# Fitting a nanobody to a LysR family regulator

To cover a surface of helices and loops, a binder must displace water from nonpolar side chains and polar groups alike, and offer enough complementary shape and chemistry to repay the cost. Here the target is a LysR family transcriptional regulator from Lactobacillaceae, possibly just one domain, and the binder is a nanobody.

Target sequence: MNLDQLKVFLTVSELGSFQKAAQANYVSQRAISQQMKRLEDELGVKLFIRGKNRVQLTSAGIFLKSAAKLF

Starting nanobody: QVQLQESGGGLVQAGGSLRLSCAASGNIDSDYAVGWYRQAPGKEREFVAGIVRRLIEYADSVKGRFTISRDNAKNTVYLQMNSLKPEDTAVYYCAALDLRSLRAYWGQGTQVTVSS

Here is the predicted structure of the unmutated complex.
Amino acid sequence: MNLDQLKVFLTVSELGSFQKAAQANYVSQRAISQQMKRLEDELGVKLFIRGKNRVQLTSAGIFLKSAAKLF
Amino acid sequence: QVQLQESGGGLVQAGGSLRLSCAASGNIDSDYAVGWYRQAPGKEREFVAGIVRRLIEYADSVKGRFTISRDNAKNTVYLQMNSLKPEDTAVYYCAALDLRSLRAYWGQGTQVTVSS
Repeated sequence: MNLDQLKVFLTVSELGSFQKAAQANYVSQRAISQQMKRLEDELGVKLFIRGKNRVQLTSAGIFLKSAAKLF
Repeated sequence: QVQLQESGGGLVQAGGSLRLSCAASGNIDSDYAVGWYRQAPGKEREFVAGIVRRLIEYADSVKGRFTISRDNAKNTVYLQMNSLKPEDTAVYYCAALDLRSLRAYWGQGTQVTVSS
């Protein structure tokens, strides 16, 4: 995991929307979704609940968000 | 480099208790997020509990039954597991994430088996 991945994760989580995070980062929603899937694969756990349009975090996602905000 | 060693797994009857320990052999400070994860046969690894500084988070399936704690003097994180159910049967892994370097370290796992 790198700092850019973590920053994008926080942006998605705080804005509550993949679309808004994509707009904020000047990329497509597909690019944000793929970047988050790669982060989940690197960590070996799911961070987002699949099949939803709005952002919903797993317990692991909530933990990562809370831990990252300490910085 | 951090090395993690889990202990305290075993066989227990439903309703029983176990305490897992995660001992770190390297330097762990308050900027490490430490978590417990578990994997049952045929399932994906799932988050159980995590601790960083004073922040604690649990998976919904274990809230009220499991307690995570940290002993900084012993460089050890604990998972107290009460009211165990057969569904808690899994290999339990400790993981530490260094929030400054973003490096993650994993233990080898300890088997927990809950019989009905």

Every structure and outcome below is a computed estimate, not a measurement. Numbering runs sequentially along each chain, without an antibody scheme. Substitutions are always in the binder, and each design is compared with the best design so far. At first this is the starting nanobody, which cannot be placed reliably on the target.

## 1. R53W+A59Q

If R53W+A59Q were made in CDR2, would binding suffer?

Prediction: yes, it would. An aromatic ring replaces a positive charge, and an amide replaces a methyl group. Neither version docks convincingly, so contacts cannot explain the decline. The starting design stays.

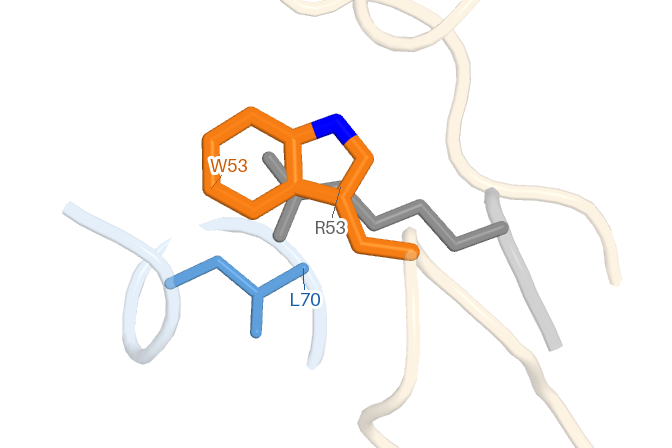
R53W near target L70, with the old side chain gray, the new one orange and target residues blue. Here and below, any dashes link polar atoms that lie close in one sampled model; a bond that most other predictions lack is treated as absent in the text.

## 2. L102F

Is binding preserved in the CDR3 variant L102F?

Prediction: yes, essentially unchanged. One nonpolar side chain replaces another, but without a dependable complex this says little about the position. The substitution is not kept.

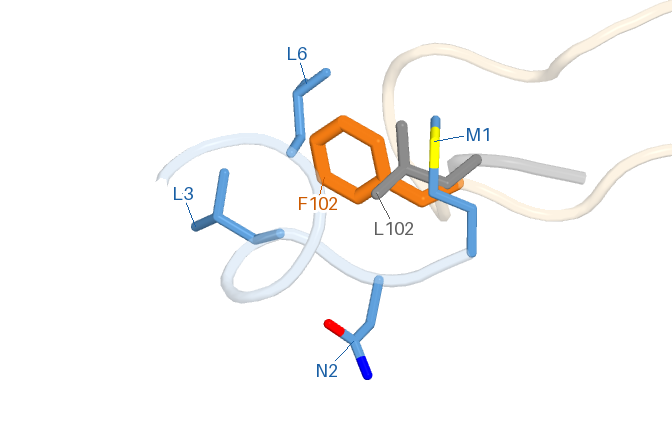
L102F near target M1, N2, L3 and L6.

## 3. G50P

Is complex formation favored or disfavored by G50P in CDR2?

Prediction: disfavored. Proline restricts a backbone that glycine leaves flexible, which may distort CDR2, though there are no reliable contacts to support this. The starting design remains.

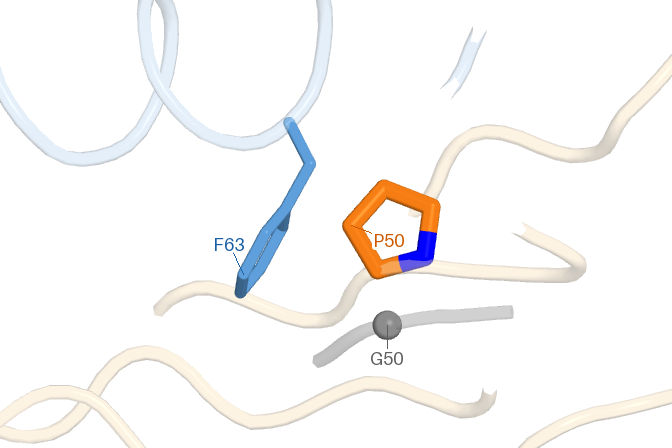
G50P near target F63.

## 4. R54D+E57F

After R54D+E57F in CDR2, does the binder hold the target more or less avidly?

Prediction: far more avidly, it seems. A well-defined complex appears, with binder F57 against target F63 and S66, while D54 makes no lasting contact. Replacing a charged glutamate with a ring plausibly suits this aromatic patch, although the two substitutions are not tested apart. This becomes the best design so far.

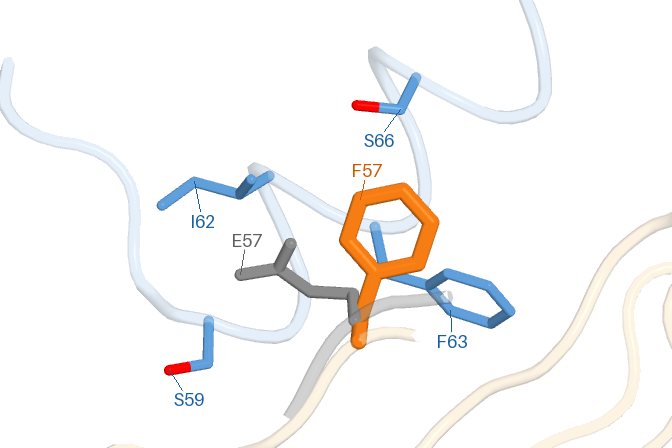
E57F beside target S59, I62, F63 and S66.

## 5. L55R+F57I

Suppose L55R+F57I were introduced into CDR2. What would happen to binding?

Prediction: it would probably weaken sharply. Binder L55 rests on target L70, and F57 on target F63 and S66; the variant has no dependable placement. A charge beside leucine, the missing ring, or both could be responsible. Neither substitution is kept.

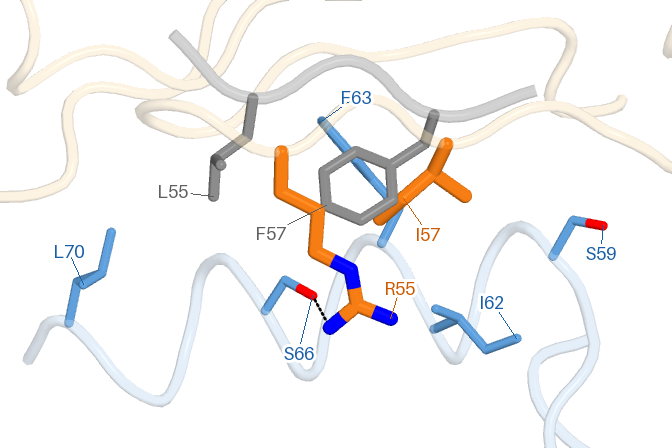
L55R+F57I near target I62, F63, S66 and L70.

## 6. G50L+L99F

If G50L in CDR2 and L99F in CDR3 were made together, would binding suffer?

Prediction: yes, severely. Binder G50 only grazes target F63, while L99 meets target A67 and F71. With both enlarged, the complex is no longer well defined. Crowding is possible, but this design cannot locate it, and the pair is dropped.

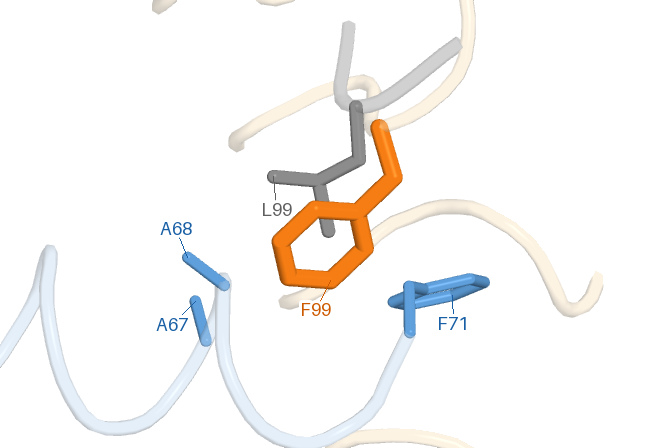
L99F near target A67, A68 and F71.

## 7. L102S

Is binding preserved with L102S?

Prediction: no, it is greatly reduced. Binder L102 nestles against target M1, N2, L3 and L6. Serine is probably too short and polar to cover this mostly greasy cluster, and the docking becomes uncertain. Leucine stays.

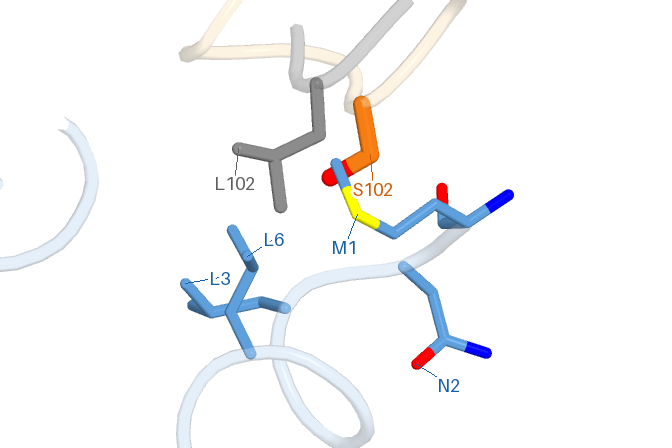
L102S near target M1, N2, L3 and L6.

## 8. L55S

Does L55S favor or disfavor the complex?

Prediction: it strongly disfavors it. Binder L55 lies against target L70, and serine leaves no reliable arrangement. Because this substitution comes alone, it suggests that the leucine-to-leucine contact matters, which also fits the arginine result in design 5. L55 is retained.

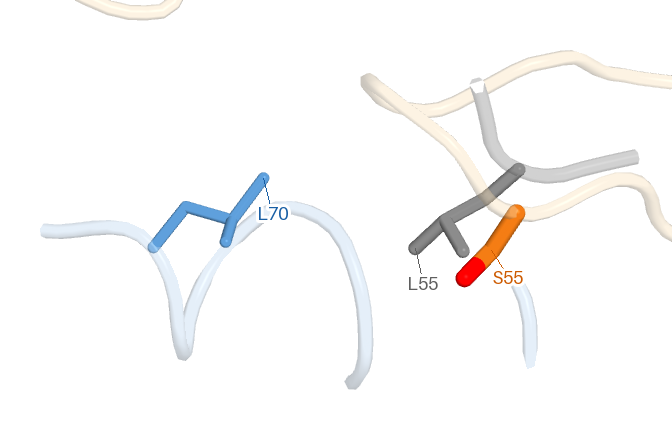
L55S near target L70.

## 9. F57L+L102W

With F57L+L102W, is the target bound more or less avidly?

Prediction: much less avidly, apparently. Binder F57 loses the ring that meets target F63, while L102 gains bulk beside the target's N-terminus. No convincing complex remains. Staying hydrophobic seems insufficient, though either change could be at fault. Both are discarded.

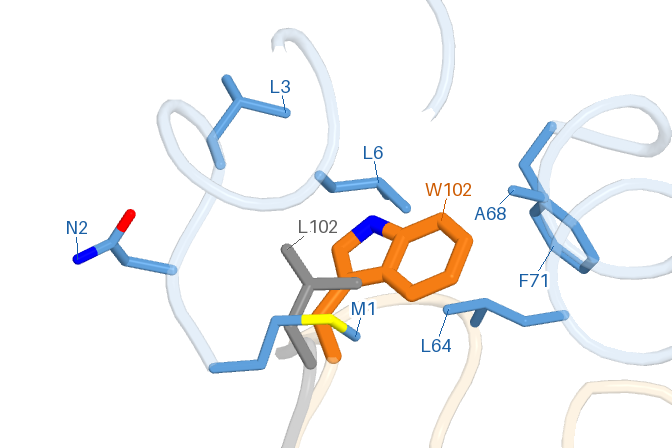
L102W, laid onto the earlier design's pose, near target M1, L3, L6 and L64.

## 10. L99V

Suppose L99V were introduced. How would binding respond?

Prediction: it would likely fall steeply. Binder L99 reaches target A67 and F71, and the shorter valine may not span that gap. The variant cannot be placed with confidence and is set aside.

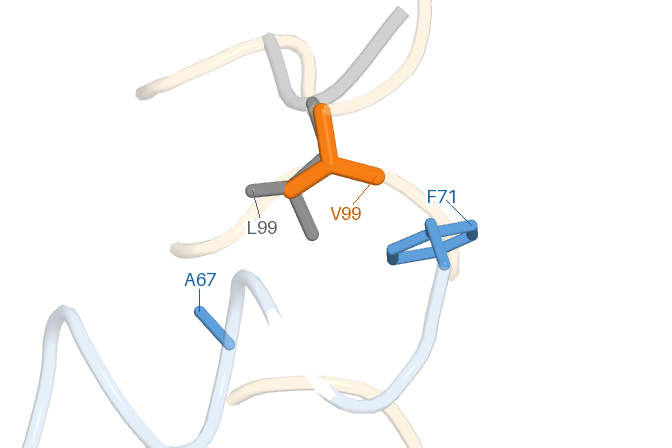
L99V near target A67 and F71.

## 11. L99F

If L99F were made alone, would binding suffer?

Prediction: no, it would improve greatly. Binder F99 keeps leucine's contacts with target A67 and F71 and adds A68, perhaps because small alanines leave room for a broad ring. Binder V52 also reaches target F71, and hydrogen bonds form between the backbones of binder L102 and target M1, and from binder W106 to the backbone of target L43. In hindsight, G50L is the likely problem in design 6. This is now the best design so far.

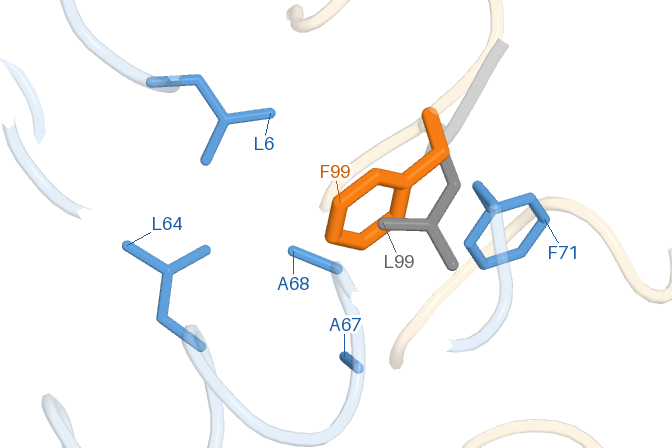
L99F beside target L64, A67, A68 and F71.

## 12. F57Y+F99L

Is binding preserved in the F57Y+F99L variant?

Prediction: no, it is reduced. Binder L99 gives up target A68, while Y57 keeps target F63 but trades S66 for S59 and I62. CDR2 contacts shift, with binder V52 moving from target F71 to F63 and R53 leaving target L70. The hydrogen bond to target M1 also disappears. Reverting to leucine could account for the decline, so tyrosine's own effect is unclear. Both phenylalanines stay.

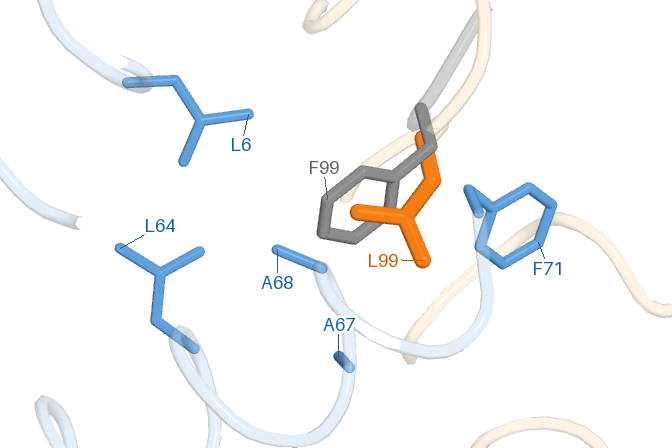
F99L near target A67, A68 and F71.

## 13. R53T+F99L

Is complex formation favored or disfavored by R53T+F99L?

Prediction: heavily disfavored. Binder R53 lies along target L70 and F71 and hydrogen-bonds to the L70 backbone, while F99 covers target A67, A68 and F71. The variant has no settled position. Design 4 docks with L99 and differs only at binder position 53, which implicates threonine, perhaps for lacking arginine's reach. The pair is dropped.

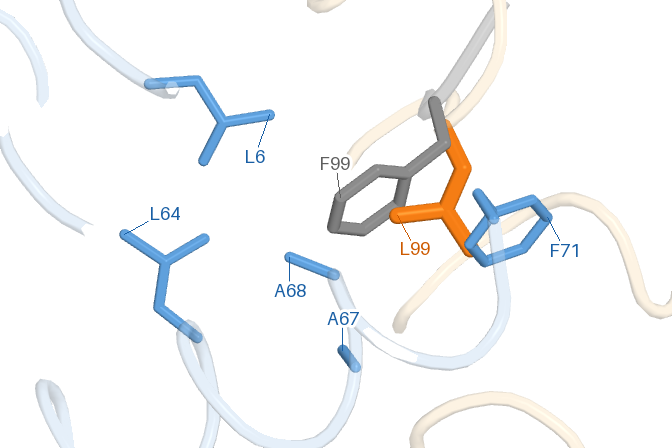
F99L, laid onto the earlier design's pose, near target A67, A68 and F71.

## 14. F99A

After F99A, is binding more or less avid?

Prediction: far less avid, it seems. A methyl group probably cannot replace the ring against target A67, A68 and F71, and the docking becomes unreliable. As with valine, less side chain appears to mean poorer filling. F99 stays.

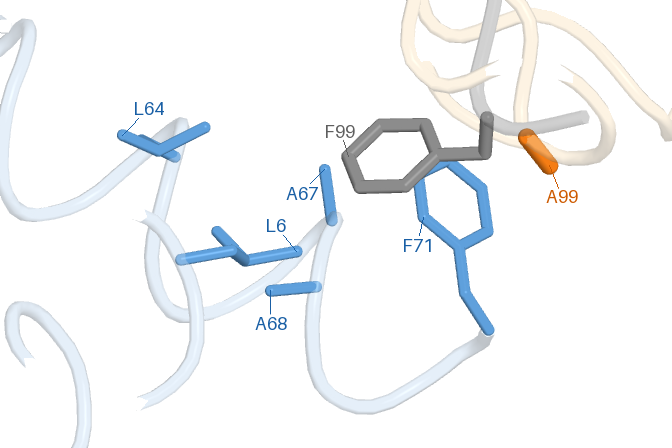
F99A near target A67, A68 and F71.

## 15. L102D

Suppose L102D were introduced. What would become of binding?

Prediction: it would probably weaken greatly. Binder L102 touches target M1, N2 and L3 and shares a backbone hydrogen bond with M1. Aspartate could in principle keep that bond, yet no clear complex forms. Like serine, it presumably suits the nonpolar neighbors poorly, so leucine remains.

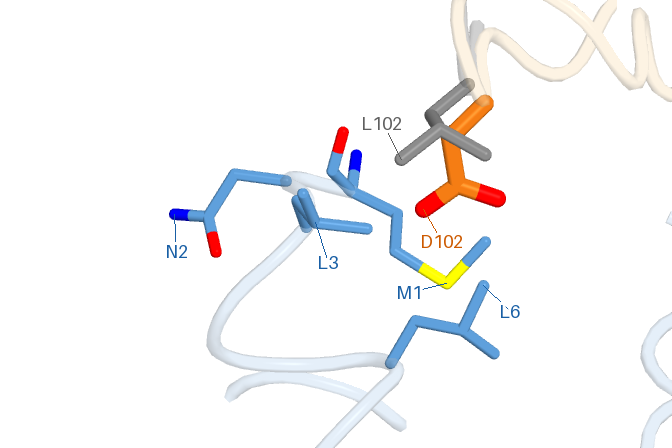
L102D, laid onto the earlier design's pose, near target M1, N2, L3 and L6.

## 16. D31P

If D31P were made in CDR1, would binding suffer?

Prediction: yes, badly. Proline touches target F71 just as aspartate does, and binder V52 and F57 gain contacts with target F63 and I62, respectively. However, the hydrogen bonds to target M1 and L43 vanish. A stiffened loop may shift the whole fit, though the local contact does not explain the loss. Proline is not kept.

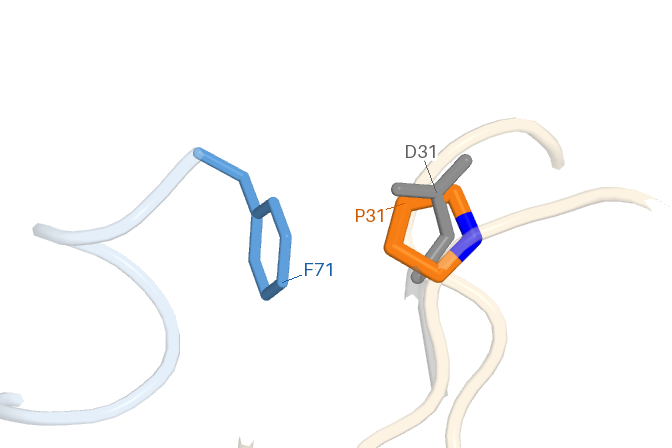
D31P beside target F71.

## 17. S30T+A33F

Is binding preserved with S30T+A33F in CDR1?

Prediction: no, it is drastically reduced. Binder S30 brushes target F71, and A33 sits against target F63; the variant has no trustworthy placement. A ring may not fit where a methyl group already touches, but threonine could also contribute. Neither is carried forward.

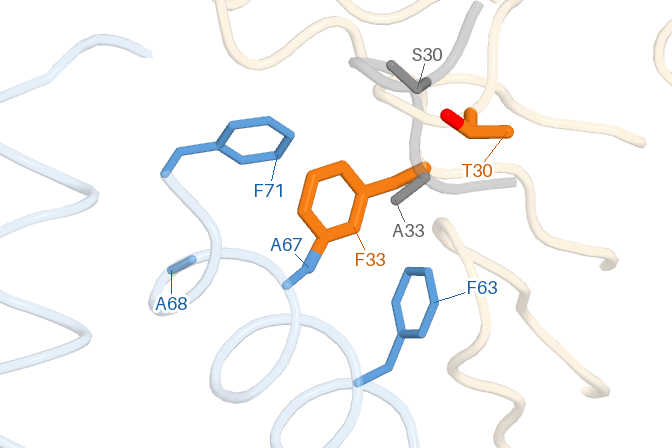
S30T+A33F near target F63, A67, A68 and F71.

## 18. D31W+A104L

Is the complex favored or disfavored by D31W in CDR1 together with A104L in CDR3?

Prediction: favored. Binder W31 offers target F71 an aromatic partner in place of a charge, and L104 settles against target L43, which alanine only skims. Added nonpolar contact plausibly outweighs the loss of the hydrogen bond to target M1, though the credit cannot be divided. Both substitutions are kept.

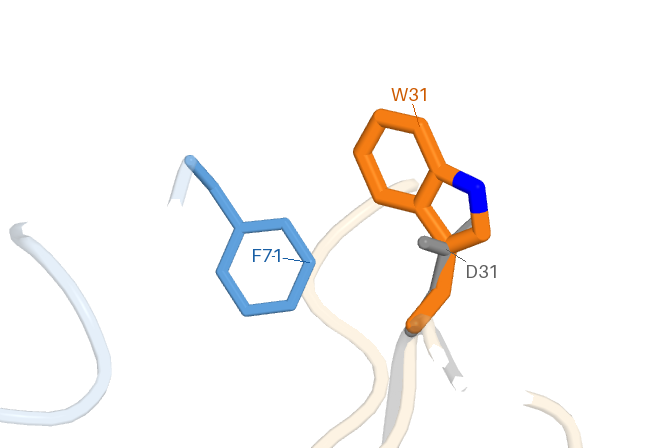
D31W beside target F71.

## What the predictions favor

Design 18 is the best overall. It carries D31W+R54D+E57F+L99F+A104L and is predicted to bind far better than the start, with a confidently modelled interface.

Final nanobody: QVQLQESGGGLVQAGGSLRLSCAASGNIDSWYAVGWYRQAPGKEREFVAGIVRDLIFYADSVKGRFTISRDNAKNTVYLQMNSLKPEDTAVYYCAALDFRSLRLYWGQGTQVTVSS

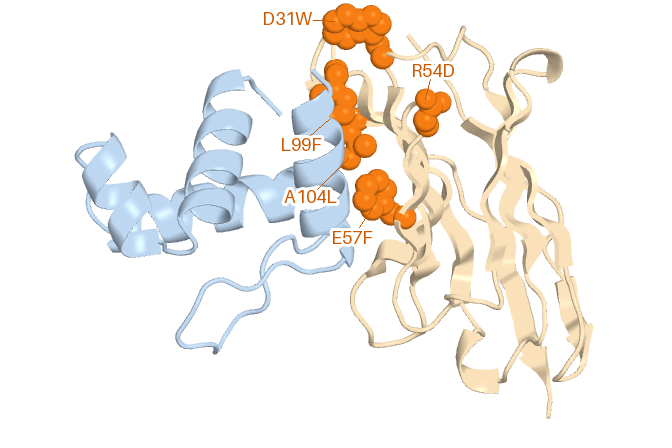
The final complex, with the target pale blue, the binder pale orange and side chains that differ from the start as orange spheres.

The predictions favor close nonpolar packing along the target stretch from F63 to F71. Phenylalanine at binder 99, over target A67, A68 and F71, is the best-supported choice, outperforming leucine, valine and alanine. An aromatic ring at binder 57 suits target F63, and W31 appears to suit target F71, though both rest on paired substitutions.

Leucines are favored at binder 55 against target L70, at 102 against the target's N-terminus and, more tentatively, at 104 against target L43. Binder R53 and W106 supply hydrogen bonds to the target backbone, while binder framework residues Y37, E44 and F47 extend the contact to target V45, K46 and F63, respectively.

The predictions argue against short polar or charged replacements at binder 55 and 102, smaller side chains at 99, threonine at 53 and proline at 31 or 50. They also caution against bulk at binder 33 and 50, where small residues already meet target F63.